How can a small helical protein grip a surface where oily and charged side chains lie close together? That is the problem posed by this mostly helical site on a DUF3791 domain-containing protein from Bacteroidales. Its valines, isoleucines and phenylalanine sit beside arginines, a lysine and a glutamate, groups that are costly to take out of water. Every statement about binding here comes from a computed assessment of a modelled interface, so neither structures nor outcomes are measured.

The target sequence is: MDKEIHNKVEYVVAIISEFAKAKHLTQSQAFRYLRRFKGISLINLHYNIMHTLRMEDVLDDLTAYCRRQGGAIA

The starting design, a 92-residue minibinder, is: SNEGELVTYREIVEAAEELEELVRKKIPSPEARRQFIDLFRSILREMLKEIEEEEGPENVDDRPELLSEDGKREARDFKEFLEEMKALLEAQ

Computed backbone of the complex, before any changes:
Amino acid sequence: MDKEIHNKVEYVVAIISEFAKAKHLTQSQAFRYLRRFKGISLINLHYNIMHTLRMEDVLDDLTAYCRRQGGAIA
Amino acid sequence: SNEGELVTYREIVEAAEELEELVRKKIPSPEARRQFIDLFRSILREMLKEIEEEEGPENVDDRPELLSEDGKREARDFKEFLEEMKALLEAQ
Repeated sequence: MDKEIHNKVEYVVAIISEFAKAKHLTQSQAFRYLRRFKGISLINLHYNIMHTLRMEDVLDDLTAYCRRQGGAIA
Repeated sequence: SNEGELVTYREIVEAAEELEELVRKKIPSPEARRQFIDLFRSILREMLKEIEEEEGPENVDDRPELLSEDGKREARDFKEFLEEMKALLEAQ
């Protein structure tokens, strides 16, 4: 149990920032959306796989997942 | 929602300050630390903007009942996020 948890926190923050840039949102808007539509939960659950993927693919996966949870952002 | 717990602005600020201290101690990358700080300051600023009394923001932190239902939920969600991140950093 060494540095993995530390990296997950950095990854969560990085994903929120990248989602904001990709969707032309403020960081607060991205956080609220990803929190509300379970995107942050998905990141926490699947960190071990997600951080190995390309950022573009992760953002596409998050977009699709949040839409299945009721979100409107394409 | 079932969870109507009221979260004060003071509680959020305290949680954020504790997290910032852990971030400085536990995250070695200056860029990652800056991203962290920028994120929760942005969220905090927008949360304050949703509070209707712009003249006295320091007095609003004791009046969570003045928030809309969406605002109450967002304050709770943000505090929970701060506590989750803090717990992850404290575990290591």

The binder meets the target mainly through helices 2 and 3. Each mutant is compared with the parent sequence, meaning the best design up to that point.

How does predicted affinity change with M85Q?

It falls. In the parent sequence, Met85 on binder helix 3 rests against target Val9. Glutamine has a similar reach but ends in a polar amide. The mutant cannot be placed reliably on the target, so its contacts offer no explanation, and the starting design is kept.

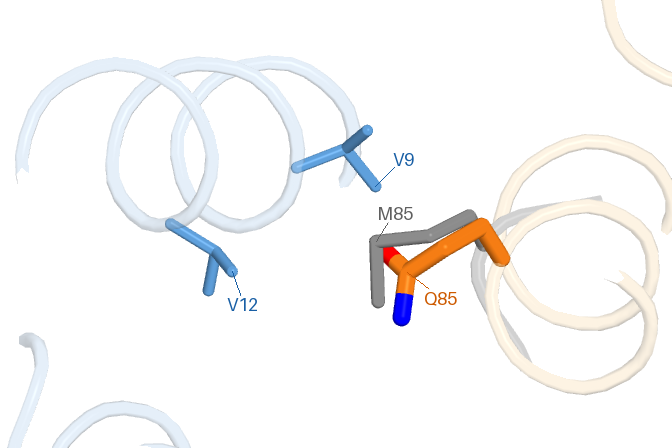
M85Q near target Val9 and Val12, with the old side chain in gray, the new one in orange and target residues in blue. Here and below, any dashes link polar atoms that lie close in one sampled model; the text counts only contacts that most of the models share.

Would Q35H/F81V compromise the binder's hold on the target?

Yes, the predicted hold is far weaker. Gln35 on binder helix 2 lies against target Val13, while Phe81 on helix 3 covers target Val12 and Phe31. No dependable pose emerges for the mutant. A short valine may leave that hydrophobic patch unfilled, though the histidine could share the blame. Neither mutation is kept.

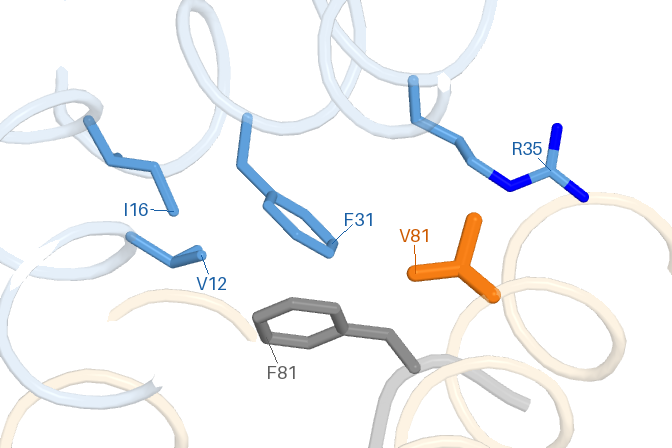
F81V with target Val12, Ile16, Phe31 and Arg35.

Does F36A make the binder bind better?

Yes, predicted binding goes up sharply. Phe36 on binder helix 2 touches target Val9 and Val13, whereas alanine reaches only Val13. However, binder Phe40 now meets target Val13, binder Phe81 gains target Ile16, and binder Arg73 no longer sits near the like charge of target Arg36. The bulky ring may have kept its neighbours from settling onto the surface. This mutant becomes the parent sequence.

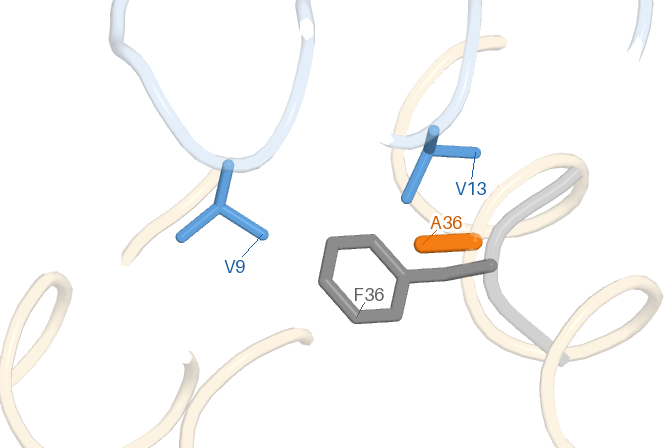
F36A beside target Val9 and Val13.

What does F40L/E50W do to predicted affinity?

It falls steeply, and the parent sequence stands. Both positions are on binder helix 2. Leu40 loses the phenylalanine's contact with target Val13, and Trp50 only grazes target Arg32, with which Glu50 forms a salt bridge. Removing one ring or adding a large one in place of a charge could each disturb the fit, and this pair cannot separate them.

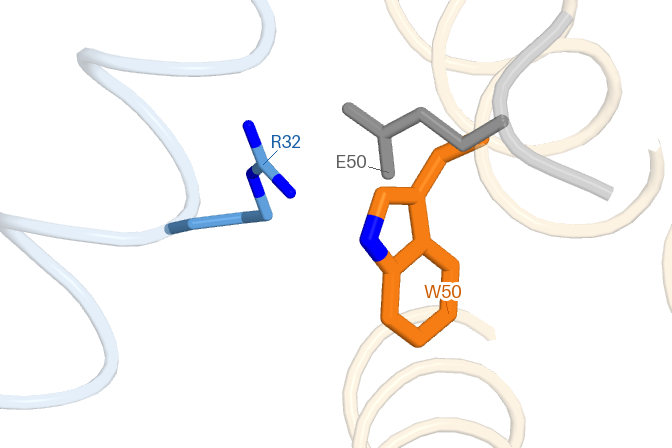
E50W next to target Arg32.

Is E74F/L88I likely to loosen the binder's grip?

No, the grip is predicted to tighten. On binder helix 3, Phe74 gives up the glutamate's salt bridge to target Arg32 but lies against both Arg32 and Phe31. Ile88, on the same helix, keeps the leucine's contacts with target Lys8 and Val9. Added aromatic packing is a plausible cause, though neither mutation is tested alone. Both are carried forward, even with binder Arg73 again close to target Arg36.

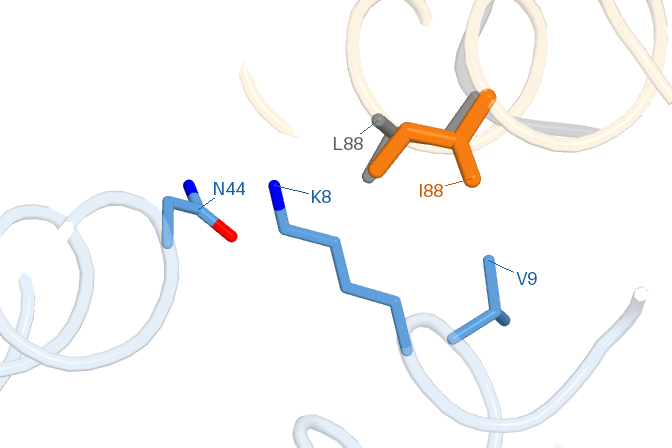
L88I with target Lys8, Val9 and Asn44.

Does I27P/F40H improve binding?

No, predicted binding is much worse. Ile27, in a binder loop, touches target His6 and Glu10, and Phe40 on helix 2 touches target Val13. The mutant has no trustworthy placement. Proline may constrain the loop and histidine may be too polar for its surroundings, but both ideas are inferences. The parent sequence is unchanged.

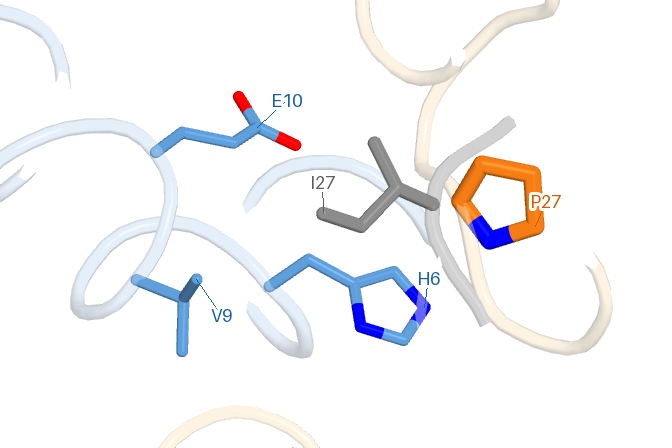
I27P laid onto the earlier design's pose, with target His6, Val9 and Glu10.

Which way does predicted affinity move with F74D/F81M?

It drops a long way. On binder helix 3, Asp74 restores a salt bridge to target Arg32 but loses Phe31. Met81 retains only target Phe31, where phenylalanine also reaches Val12, Ile16 and Ile40. The charge pair apparently cannot make up for removing both rings, and the mutant is set aside.

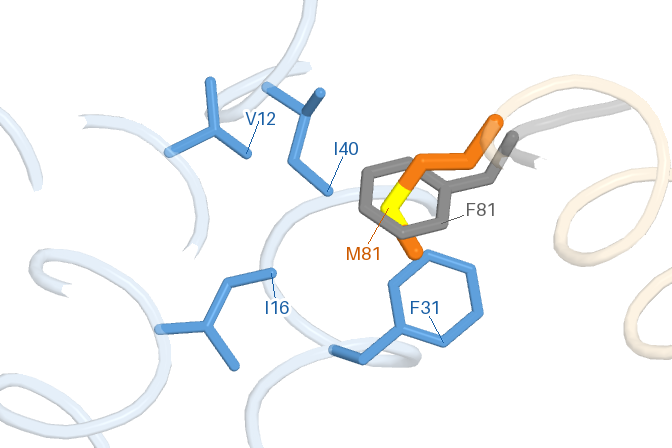
F81M among target Val12, Ile16, Phe31 and Ile40.

Would D77E/M85F weaken the hold on the target?

Yes, the modelled hold weakens greatly. Both positions on binder helix 3 keep their partners: target Arg35 for residue 77, and target Val9 and Val12 for residue 85. The contacts therefore do not explain the loss. A rigid ring or a longer acid might crowd the interface, and neither is retained.

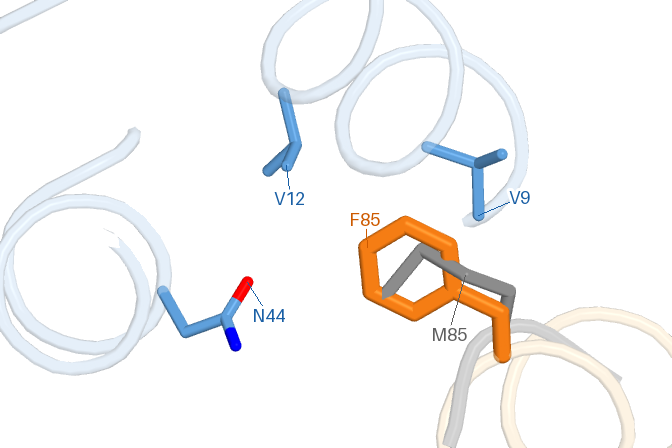
M85F with target Val9, Val12 and Asn44.

Does the binder bind any better with E50Q?

No, predicted binding stays about the same. Glutamine on binder helix 2 loses the salt bridge and merely brushes target Arg32. Binder Asp70 picks up that arginine through a salt bridge and a backbone hydrogen bond, which may compensate. Glu50 thus looks replaceable, although it remains in the parent sequence.

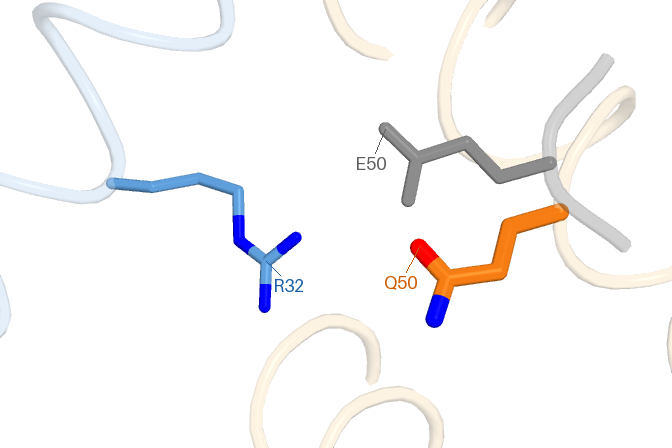
E50Q beside target Arg32.

What happens to predicted affinity with S42Y/F81Y?

It falls sharply. Ser42 on binder helix 2 hydrogen-bonds to target Gln27, and Phe81 on helix 3 nestles among target Val12, Ile16, Phe31 and Ile40. The mutant's position on the target is uncertain. Tyr42 may be too bulky, or Tyr81 may bury a hydroxyl without a partner. Both mutations are dropped.

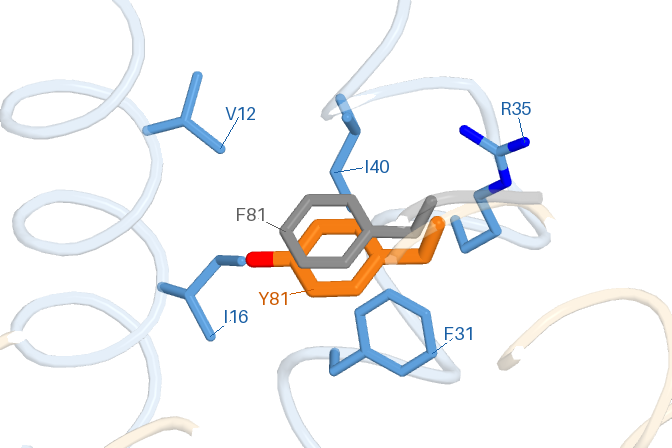
F81Y laid onto the earlier design's pose, with target Val12, Ile16, Phe31, Arg35 and Ile40.

Is L48R/M85Q likely to compromise the binder's hold?

No, the hold is expected to tighten. Residue 48 on binder helix 2 makes no lasting target contact as either leucine or arginine. Gln85 on helix 3 keeps target Val9 but loses Val12, so the contacts do not account for the gain. Because M85Q alone lowers predicted affinity in the starting design, either Arg48 or the mutations adopted since presumably make the difference. This mutant becomes the parent sequence.

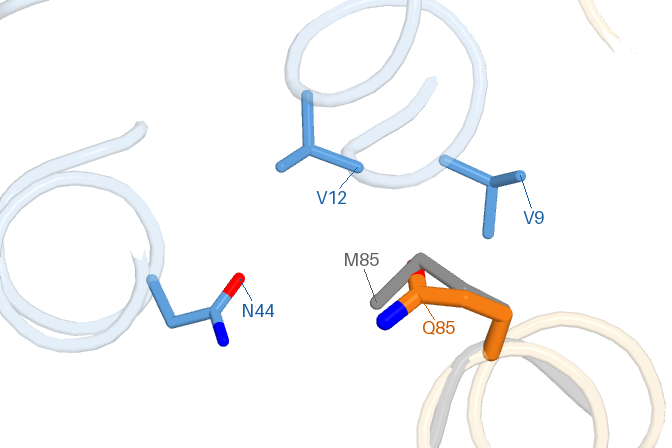
M85Q with target Val9, Val12 and Asn44.

How does predicted affinity respond to F81W?

It holds about steady. Tryptophan on binder helix 3 covers target Val12, Ile16, Phe31 and Ile40 just as phenylalanine does, while binder Phe40 loses touch with target Val13. The patch seems to accept a larger aromatic ring without rewarding it, and Phe81 stays.

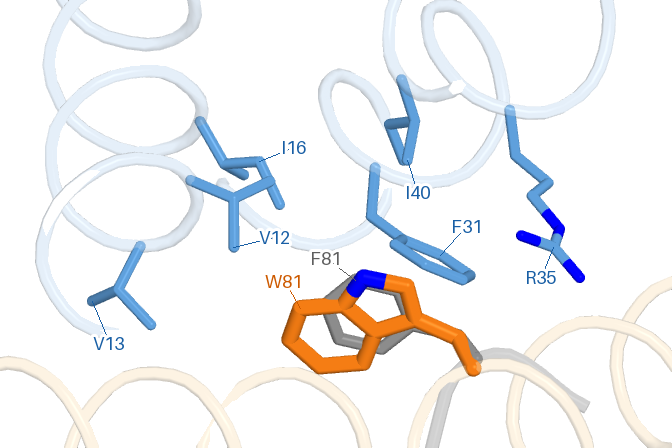
F81W among target Val12, Val13, Ile16, Phe31, Arg35 and Ile40.

Does I43S/Q92S strengthen binding?

No, computed binding is far worse. Ile43 on binder helix 2 sits against target Ser28 and Phe31, whereas serine only skims Ser28. At the binder's tail, Ser92 loses the glutamine's contact with target Asn7. Binder Phe40 also leaves target Val13.

New contacts appear: a salt bridge from binder Glu31 to target Lys3, packing of binder Gln35 against target Ser17, and a hydrogen bond from binder Glu46 to target Ser28. They seem too little to offset the losses, among which the Phe31 contact is a likely suspect. The parent sequence is kept.

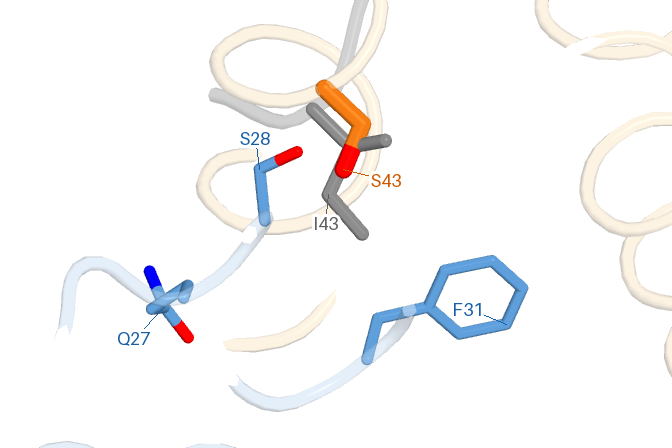
I43S with target Gln27, Ser28 and Phe31.

What change in predicted affinity follows F40M/F74W?

It falls. Met40 on binder helix 2 lacks the phenylalanine's contact with target Val13, and Trp74 on helix 3 keeps target Arg32 but misses Phe31. F81W sheds the same Val13 contact at no clear cost, so the lost Phe31 contact, or a structural role for binder Phe40, may matter more. Neither mutation is adopted.

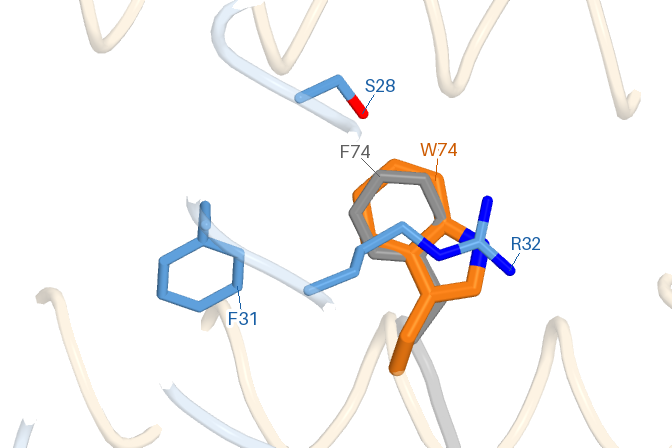
F74W near target Ser28, Phe31 and Arg32.

Would F78I/L89W loosen the binder's grip?

Yes, the predicted grip is much looser. On binder helix 3, Phe78 leans on target Phe31 and Leu89 on target Val9. With no credible pose for the mutant, the cause is uncertain: isoleucine may lose a ring-to-ring contact, or tryptophan may overfill the space beside Val9. The parent sequence stands.

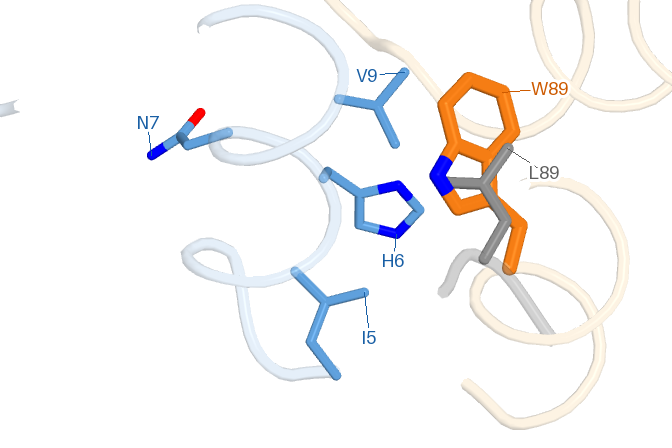
L89W with target Ile5, His6, Asn7 and Val9.

Does I27Y/L89V help the binder bind?

No, it is predicted to bind far worse. In the binder loop, Tyr27 keeps the isoleucine's contact with target Glu10 and adds packing and a hydrogen bond to target Asn7. Val89 on helix 3 still touches target Val9, as leucine does. These contacts leave the loss unexplained, though valine's lower helix propensity or tyrosine's bulk could contribute. Both mutations are discarded.

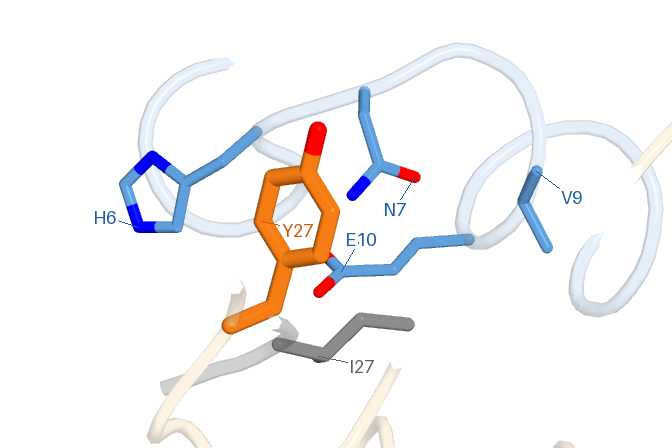
I27Y beside target His6, Asn7, Val9 and Glu10.

Which design comes out best overall?

It is the one carrying F36A/L48R/E74F/M85Q/L88I, with predicted binding far better than the start and a confidently modelled interface.

Its sequence is: SNEGELVTYREIVEAAEELEELVRKKIPSPEARRQAIDLFRSILREMRKEIEEEEGPENVDDRPELLSEDGKRFARDFKEFLEEQKAILEAQ

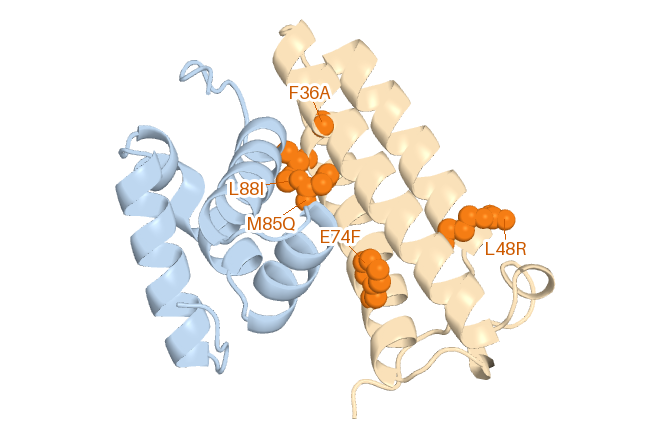
The whole final complex, with the target in pale blue, the binder in pale orange and side chains that differ from the start as orange spheres.

What does this target want from a binder?

The predictions favor well-fitted hydrophobic coverage, especially around target Phe31, which binder Ile43, Phe74, Phe78 and Phe81 all touch. Binder position 81 also spans target Val12, Ile16 and Ile40, and takes phenylalanine or tryptophan. Near target Val13, they favor a small alanine at binder position 36 alongside Leu39 and Phe40. Binder Ile88 and Leu89 cover target Val9, joined by Gln85, whose value appears to depend on the rest of the sequence, while binder Ile27 rests on target Glu10.

Acidic side chains meet the target's arginines, with binder Glu80 and Glu84 pairing with target Arg35 and binder Glu50 with target Arg32, although that last bridge appears replaceable. The predictions argue against phenylalanine at binder position 36. With less certainty, since the mutations come in pairs, they also argue against shrinking the side chains around target Phe31, replacing binder Ile27, Phe40 or Leu89, and accepting new polar contacts at the price of hydrophobic packing.